Scientist: The target is a LytTR family DNA-binding domain-containing protein from Lactobacillus. The target sequence is: MKPSDVILVRVEGGGTVIYTGKGKYFSRKRLYEVYQQLGQDFMQISKQAVVNLTCLESVEASFNGTMFLRLEHGLSDYISRKYLPEFKRYLGL
The binder is an 86-residue minibinder, and its starting sequence is: SYIEELEKILEEIKELFEKNRKKVKLPIVRFEFAVVEIKMNGGKVKIEDMEKLIKIYKEIARKTKVNEKKIKKILEALEKIKKEVQ

Backbone model:
């Protein structure tokens, strides 16, 4: 599995789920261990999620100072307030 | 309200550049993020917000050769808001 195929990585249940355009895959590795293997196009967006920034399609306001990210292949997740400053820097804002 | 005007302008930008979406995806997301951030912070549009949005819009327009009349119309709408929020 190439890093470029990965769209979203999330902590779910007893492990980490890796979402791609072809399907989802389970890993027993911790989120930070999977993140370390993915490289420079990836950014953590919450305690429980890492996103491929090249797959980003749109953003929307959400409640409690969070923002909703829409990704390729109908995937989505929330970026928490703690991670917004780094995300904003990536966008050049 | 000015924030509602910006949301309409954002939709116009998305429509105008739809055929060139891949070339301008990132700066359109940058524009959208800036509008969403204003909404999240109470919706009051400030001059520095408009300076940022106009800069991003000019980048979008420069990357493609689409309808020059509509490009100018959108820029004029943004500049009008900027003058009014001073």
The structures and binding outcomes discussed here are all computed by models, not measured, so experiments could disagree with them.
The first step combines V29Q and E32L, both in the binder's helix 2. Do they likely improve, impair or maintain binding?

Colleague: They likely impair it, by a large margin, so the parent sequence stays as it is. In the parent, V29 rests against the target's L56, while E32 touches S58 and V59 and hydrogen-bonds to the backbone of V59. The mutant's pose is too uncertain to say what Q29 and L32 touch. A plausible reason is mismatched polarity: a polar side chain replaces a greasy one beside L56, and a greasy one replaces the hydrogen-bonding E32. The two effects can't be separated.

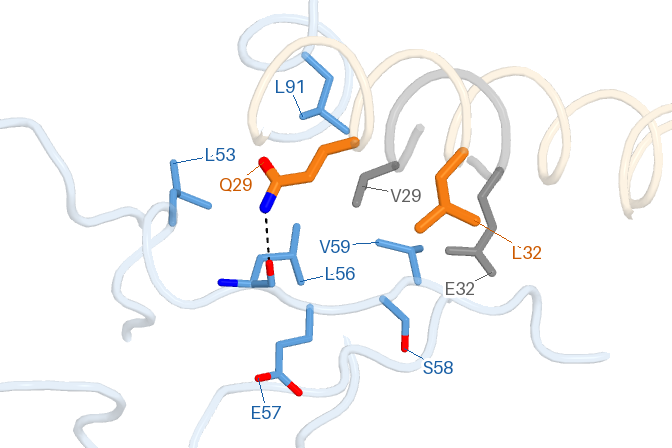
V29Q and E32L near the target's L56, S58 and V59, with the old side chains in gray, the new ones in orange and the target's residues in blue. In every panel, a dashed line is a polar contact in that particular model; a bond that most other predictions lack is treated as absent in the text.

Scientist: Next come L26F and K39A, also in helix 2. Is this double mutant a stronger binder than the parent sequence?

Colleague: Yes, it is predicted to be far stronger, and both mutations carry forward. L26 makes only slight contact with the target's Y90 and L91, whereas F26 sits firmly against both. The larger, aromatic side chain probably suits that greasy spot. Position 39 has no steady contact before or after, but the two mutations arrive together, so F26 can't be given sole credit.

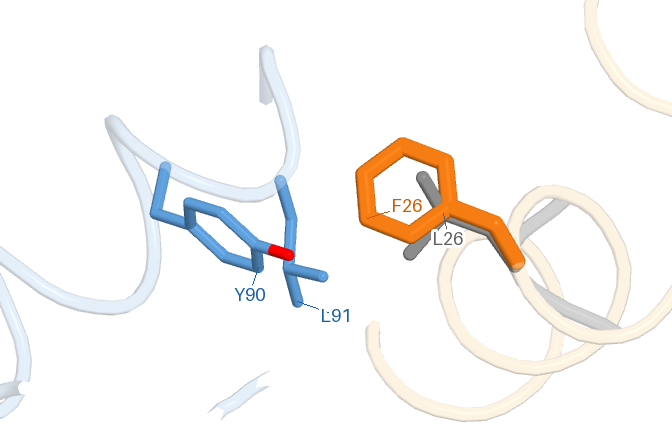
L26F beside the target's Y90 and L91.

Scientist: With F26 now in the parent sequence, the following step is K25R, F26L and M40Q. Is the interaction with the target likely to be reinforced?

Colleague: No, it is likely undermined, and badly; the parent sequence is kept. R25 keeps K25's hydrogen bond to the backbone of the target's T54 and its salt bridge with E72, and adds contacts with L56 and E57. L26 keeps Y90 but loses L91. Q40 gives up G65, holds A61 and M67, and gains a hydrogen bond to the backbone of T66. The likely cost is greasy contact lost at 26 and 40, though the step doesn't show which mutation matters most.

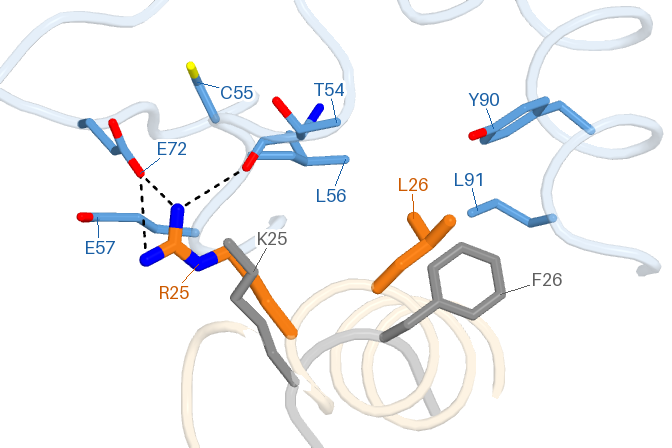
K25R and F26L near the target's T54, E57, E72, Y90 and L91.

Scientist: F26L returns, this time with M40V. Could you say whether the binder attaches to the target better than before?

Colleague: No, it is predicted to attach far less well, and the parent sequence stands. L26 again reaches Y90 but not L91. M40 touches A61, G65 and M67 on the target, and V40 keeps only A61. Both new side chains are smaller, which probably leaves the surface less well covered. The two losses remain tangled together.

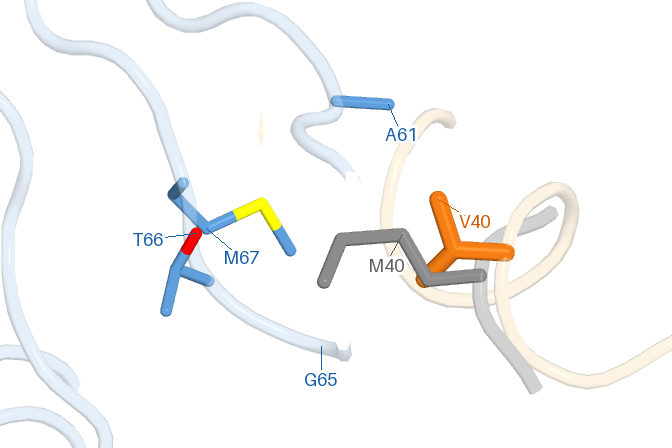
M40V near the target's A61, G65, T66 and M67.

Scientist: quick q: does A34V, a single mutation in helix 2, make the binder bind the target better?

Colleague: Yes, predicted binding goes up, and V34 joins the parent sequence. A34 only grazes the target's L93, while V34 makes a proper contact with it. F33 loses its contact with V59, so the gain isn't free. The extra greasy bulk against L93 is the likely reason, and here no other mutation shares the credit.

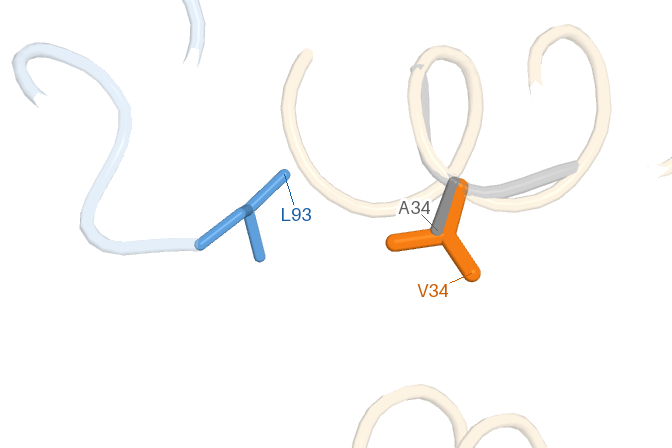
A34V beside the target's L93.

Scientist: Positions 29 and 32 change together again, as V29R and E32H. Do these likely improve, impair or maintain binding?

Colleague: They likely impair it severely, so neither is kept. V29 now touches the target's L56 and E57, and E32 still holds S58, V59 and the V59 backbone. Where R29 and H32 settle can't be read reliably from the model. Placing a charged side chain where V29 meets L56 may be part of the problem, but the pair doesn't reveal each mutation's share.

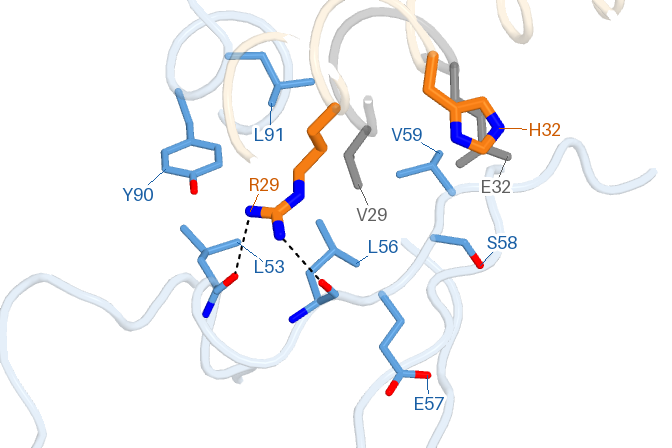
V29R and E32H near the target's L56, E57, S58 and V59.

Scientist: Then a triple: K25L, V29A and M40W. Is it a stronger binder than the parent sequence?

Colleague: No, it is predicted to be far weaker, and the parent sequence is unchanged. L25 keeps L56 and E57 and adds S58, but loses the salt bridge with the target's E72. A29 trades L56 and E57 for V59 and L91. W40 keeps G65, loses A61 and M67, and picks up T66 and L84. Meanwhile E32 drops S58, V59 and its backbone hydrogen bond, and ends up against E60. Two negative charges side by side are unfavorable, which may contribute, but three mutations are in play.

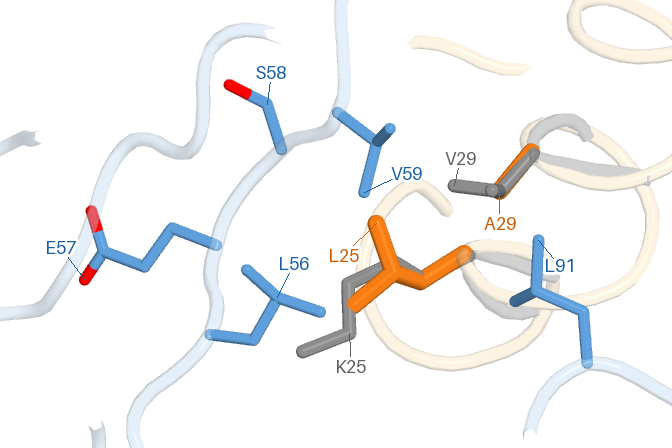
K25L and V29A near the target's L56, E57, S58, V59 and L91, with the old binder laid onto the new pose.

Scientist: Another triple in helix 2: R21F, K25E and E32K. Is the interaction with the target likely to be reinforced?

Colleague: No, it is likely undermined, plainly though not drastically, and the parent sequence stays. K32 does well on paper: it keeps V59 and the hydrogen bond to its backbone, and adds one to S58. E25 loses the salt bridge with E72 and has only slight contact with L56 and E57. F21 loses R21's faint touch on E57, and V29 lets go of L56 and E57. A negative E25 near the target's negative E57 and E72 is a likely weakness, though not a proven cause.

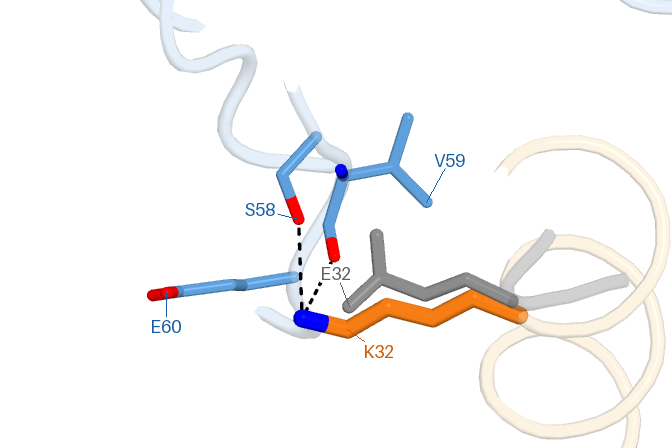
E32K near the target's S58, V59 and E60.

Scientist: Could you say whether K22E, alone in helix 2, lets the binder attach to the target better than before?

Colleague: No, it is predicted to attach about as before, and the parent sequence keeps K22. Neither K22 nor E22 has a steady contact with the target. Reversing the charge probably matters little because the position is away from the interface.

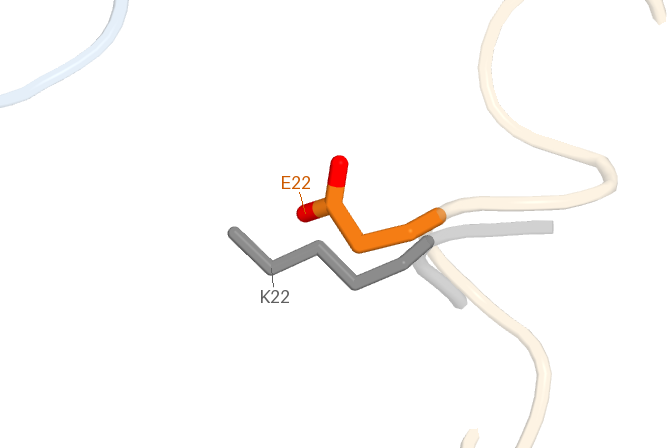
K22E, with no target residue close enough to be drawn.

Scientist: quick q: does the pair E32T and F33M make the binder bind the target better?

Colleague: No, predicted binding is far worse, and the parent sequence remains. F33 is surrounded by the target's M67, L84, F87, K88, L91 and L93. M33 regains V59 but loses L84 and L91. T32 still touches V59, but not S58, and loses the backbone hydrogen bond. Losing F33's aromatic ring and E32's charge are both plausible costs, and the pair can't rank them.

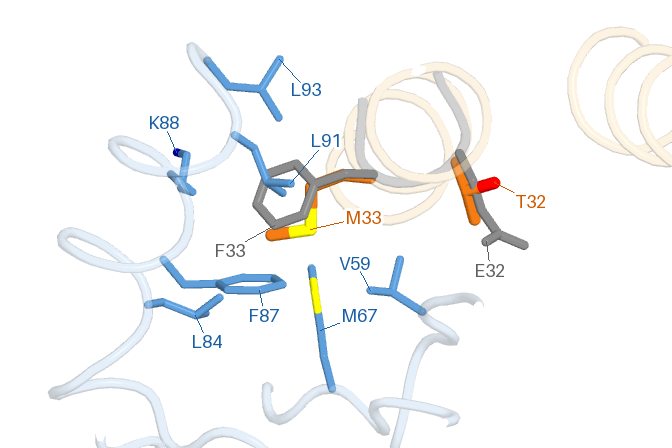
E32T and F33M near the target's V59, M67, L84, F87, K88, L91 and L93.

Scientist: Does R21I, a single mutation in helix 2, likely improve, impair or maintain binding?

Colleague: It likely maintains it, so the parent sequence keeps R21. R21 has just a faint contact with the target's E57, and I21 has no steady one. With so little to lose, a neutral result makes sense.

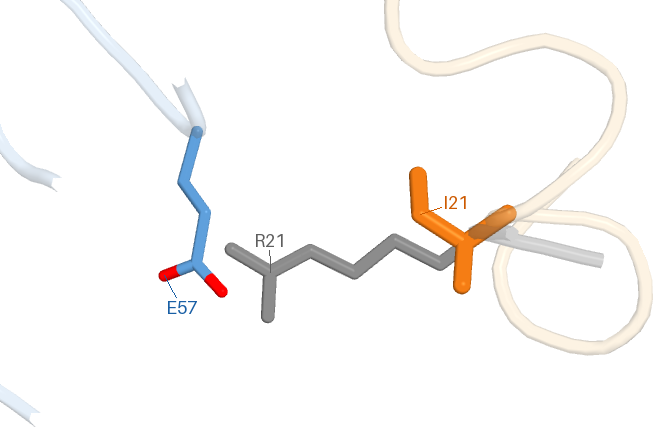
R21I near the target's E57.

Scientist: Position 29 comes back on its own as V29F. Is that variant a stronger binder than the parent sequence?

Colleague: No, it is predicted to be equivalent, and V29 stays. F29 keeps L56 and E57 and also reaches S58, V59, L69, F87 and L91 on the target. F33 regains V59, while K25 loses its contact with E57. The contacts don't explain why so much added touch brings no predicted gain. They do show that counting neighbors is a poor guide.

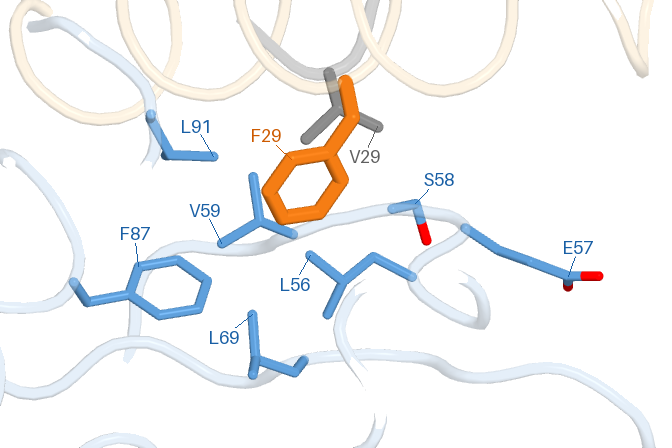
V29F near the target's L56, E57, S58, V59, L69, F87 and L91.

Scientist: Now two lysines in helix 2, V24K and V34K. Is the interaction with the target likely to be reinforced?

Colleague: No, it is likely undermined by a wide margin, and the parent sequence holds. Position 24 has no steady contact either way. V34's contact with the target's L93 shrinks to a graze in K34, and E32 also loses V59. A charged side chain is probably a poor match for greasy L93, though V24K comes along too.

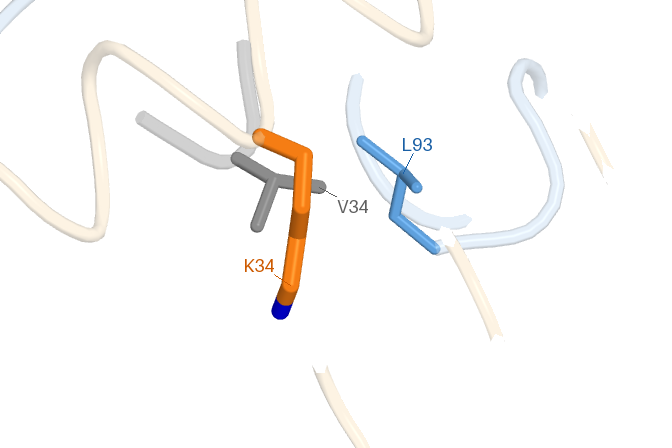
V34K beside the target's L93.

Scientist: Could you say whether M40H, with nothing else changed, makes the binder attach to the target better than before?

Colleague: No, it is predicted to attach far less well, so M40 stays. H40 keeps G65 and M67, loses A61, and gains a hydrogen bond to the backbone of T66. Some new contacts form elsewhere, including K70 with the backbone of E57, but V29 loses E57 and E32 loses V59. The more polar H40 is probably less at home here than M40. This time the loss does trace to position 40 alone.

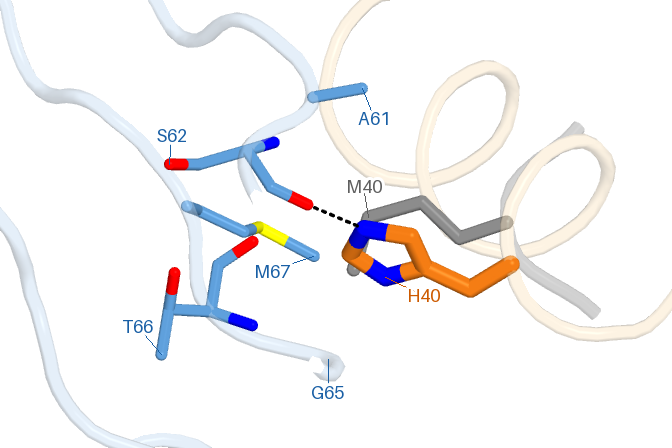
M40H near the target's A61, G65, T66 and M67.

Scientist: quick q: does E18K, in the loop before helix 2, make the binder bind the target better?

Colleague: No, it is predicted to bind far worse, and E18 is retained. Neither side chain at 18 has a steady contact with the target. Elsewhere, K25 loses its salt bridge with E72, V29 loses E57 and E32 loses V59. In return, K70 hydrogen-bonds to the backbone of E57, and K73 pairs with E60 but sits near the target's like-charged R70. The contacts don't say why one loop mutation would cause all this.

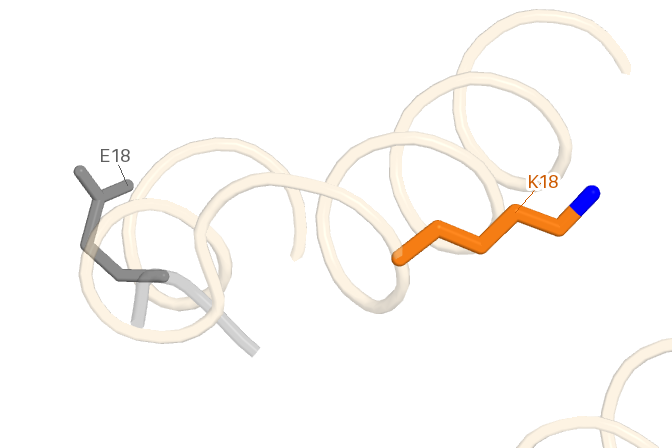
E18K with the old binder laid onto the new pose, and no target residue close enough to be drawn.

Scientist: The next step spreads out: K14R in helix 1, V29I in helix 2 and V85I in helix 4. Do they likely improve, impair or maintain binding?

Colleague: They likely improve it, and all three enter the parent sequence. R14 gains a hydrogen bond to the backbone of the target's V59. I29 keeps L56 and E57 and adds L91, a sensible result of slightly more greasy bulk. Position 85 has no steady contact before or after. Around them, R21 now hydrogen-bonds to the backbone of E57 and R30 reaches L93. K25 swaps its salt bridge with E72 for a hydrogen bond to the backbone of L56, and M40 loses A61. The credit belongs to the trio.

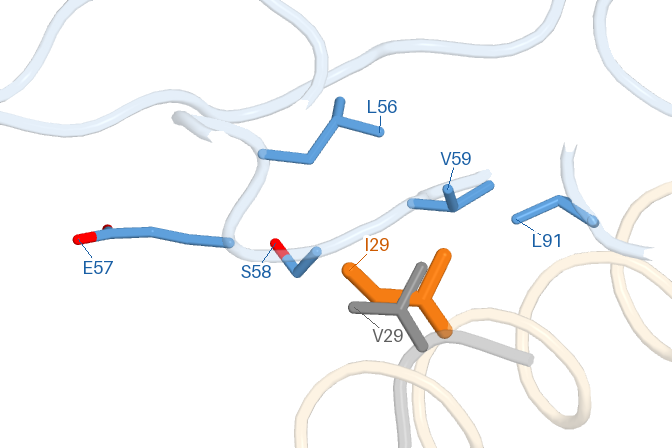
V29I near the target's L56, E57, S58, V59 and L91.

Scientist: From that new parent sequence, take R30H and N41A in helix 2 with I56V in helix 3. Is the result a stronger binder?

Colleague: No, it is predicted to be far weaker, and the parent sequence stays. R30 touches L91 and L93 and hydrogen-bonds to the backbone of L91; H30 keeps only L93. A41 loses N41's hydrogen bond to the target's R81, as its small greasy side chain can't form one. V56 loses a slight touch on L93. R14's hydrogen bond to V59 goes as well. The lost polar contacts probably hurt, but the shares are unknown.

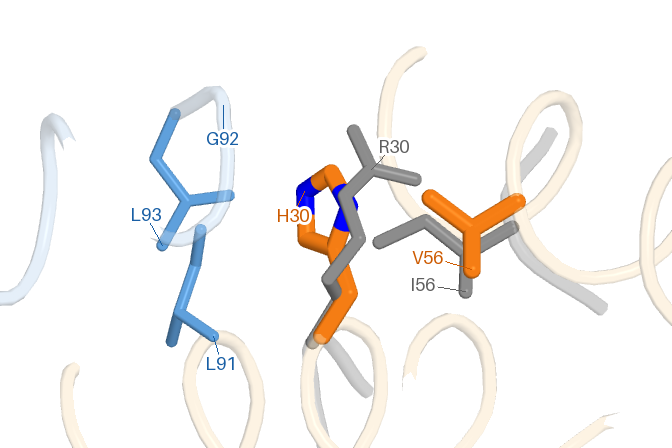
R30H and I56V near the target's L91, G92 and L93.

Scientist: Is the interaction with the target likely to be reinforced by K25I alone?

Colleague: No, it is likely undermined, clearly but not drastically, so K25 remains. I25 touches E57 but loses the hydrogen bond to the backbone of L56, which a greasy side chain can't make. That is the likeliest cost. Nearby, R14 shifts its hydrogen bond from the backbone of V59 to that of E57, R21 forms a salt bridge with E57 instead of its backbone hydrogen bond, M40 regains A61 and R30 loses L93.

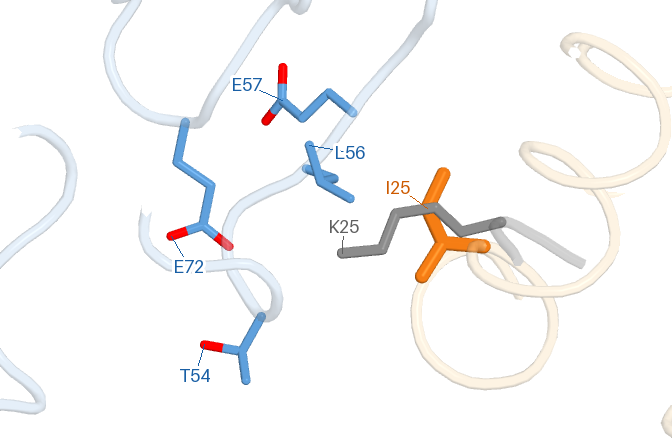
K25I near the target's T54, L56, E57 and E72.

Scientist: E18K returns, now with K19E beside it in the loop. Could you say whether the binder attaches to the target better than before?

Colleague: No, it is predicted to attach about as before, and the parent sequence is kept. Neither position has a steady contact with the target in either version. The two mutations trade charges, so the net charge is unchanged, which may be why little happens. E18K alone fares far worse in an earlier parent sequence, so position 18 offers no simple rule.

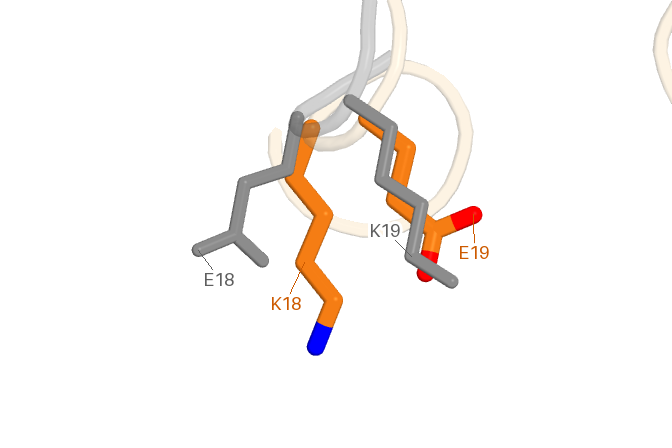
E18K and K19E, with no target residue close enough to be drawn.

Scientist: Which sequence comes out best overall?

Colleague: The one carrying K14R, L26F, V29I, A34V, K39A and V85I. It is predicted to bind far better than the starting sequence: SYIEELEKILEEIRELFEKNRKKVKFPIIRFEFVVVEIAMNGGKVKIEDMEKLIKIYKEIARKTKVNEKKIKKILEALEKIKKEIQ

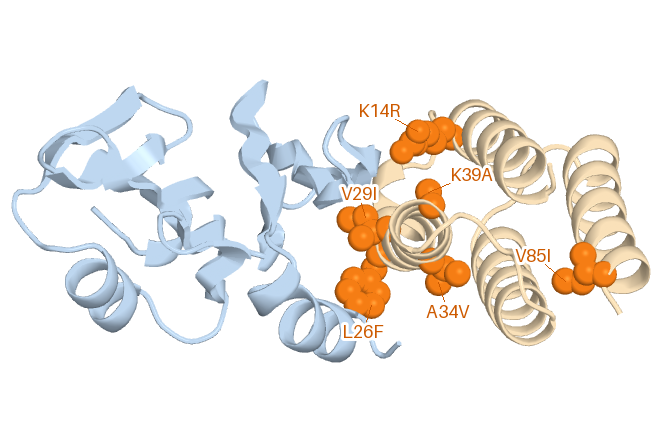
The whole final complex, with the target in pale blue, the binder in pale orange and the side chains that differ from the start as orange spheres.

Scientist: So what does this target want from a binder?

Colleague: The predictions favor one helix, helix 2, laying a greasy stripe on the target with polar anchors around it. F33 sits at the center, among M67, L84, F87, L91 and L93. Keep it large and aromatic, though its only replacement, M33, is tried alongside E32T. Position 26 favors F against Y90 and L91, with the caveat that it arrives with K39A. Position 34 wants a modest greasy side chain for L93: V beats A on its own, and K appears only in a losing pair.

Position 40 gives the firmest warning. H alone is far worse, and Q, V and W all sit in far worse combinations, so keep M. At 29, stay greasy: I belongs to a winning trio and F alone is neutral, while Q, R and A occur only in losing sets.

Among the polar anchors, keep K25, since I alone is worse and R, L and E all appear in losing sets. Keep E32 for its hydrogen bond to the backbone of V59; L, H, T and K all lose there, though never alone. R30 and N41 also look worth keeping, but they are only tested together. E37 pairs with the target's K88 and is never varied.

Avoid putting charge against the greasy patch, shrinking side chains that fill it, or chasing contacts for their own sake. K22 looks free to change. R21I is neutral too, but it is tried before R21 gains its hydrogen bond to the backbone of E57, so that freedom may no longer hold.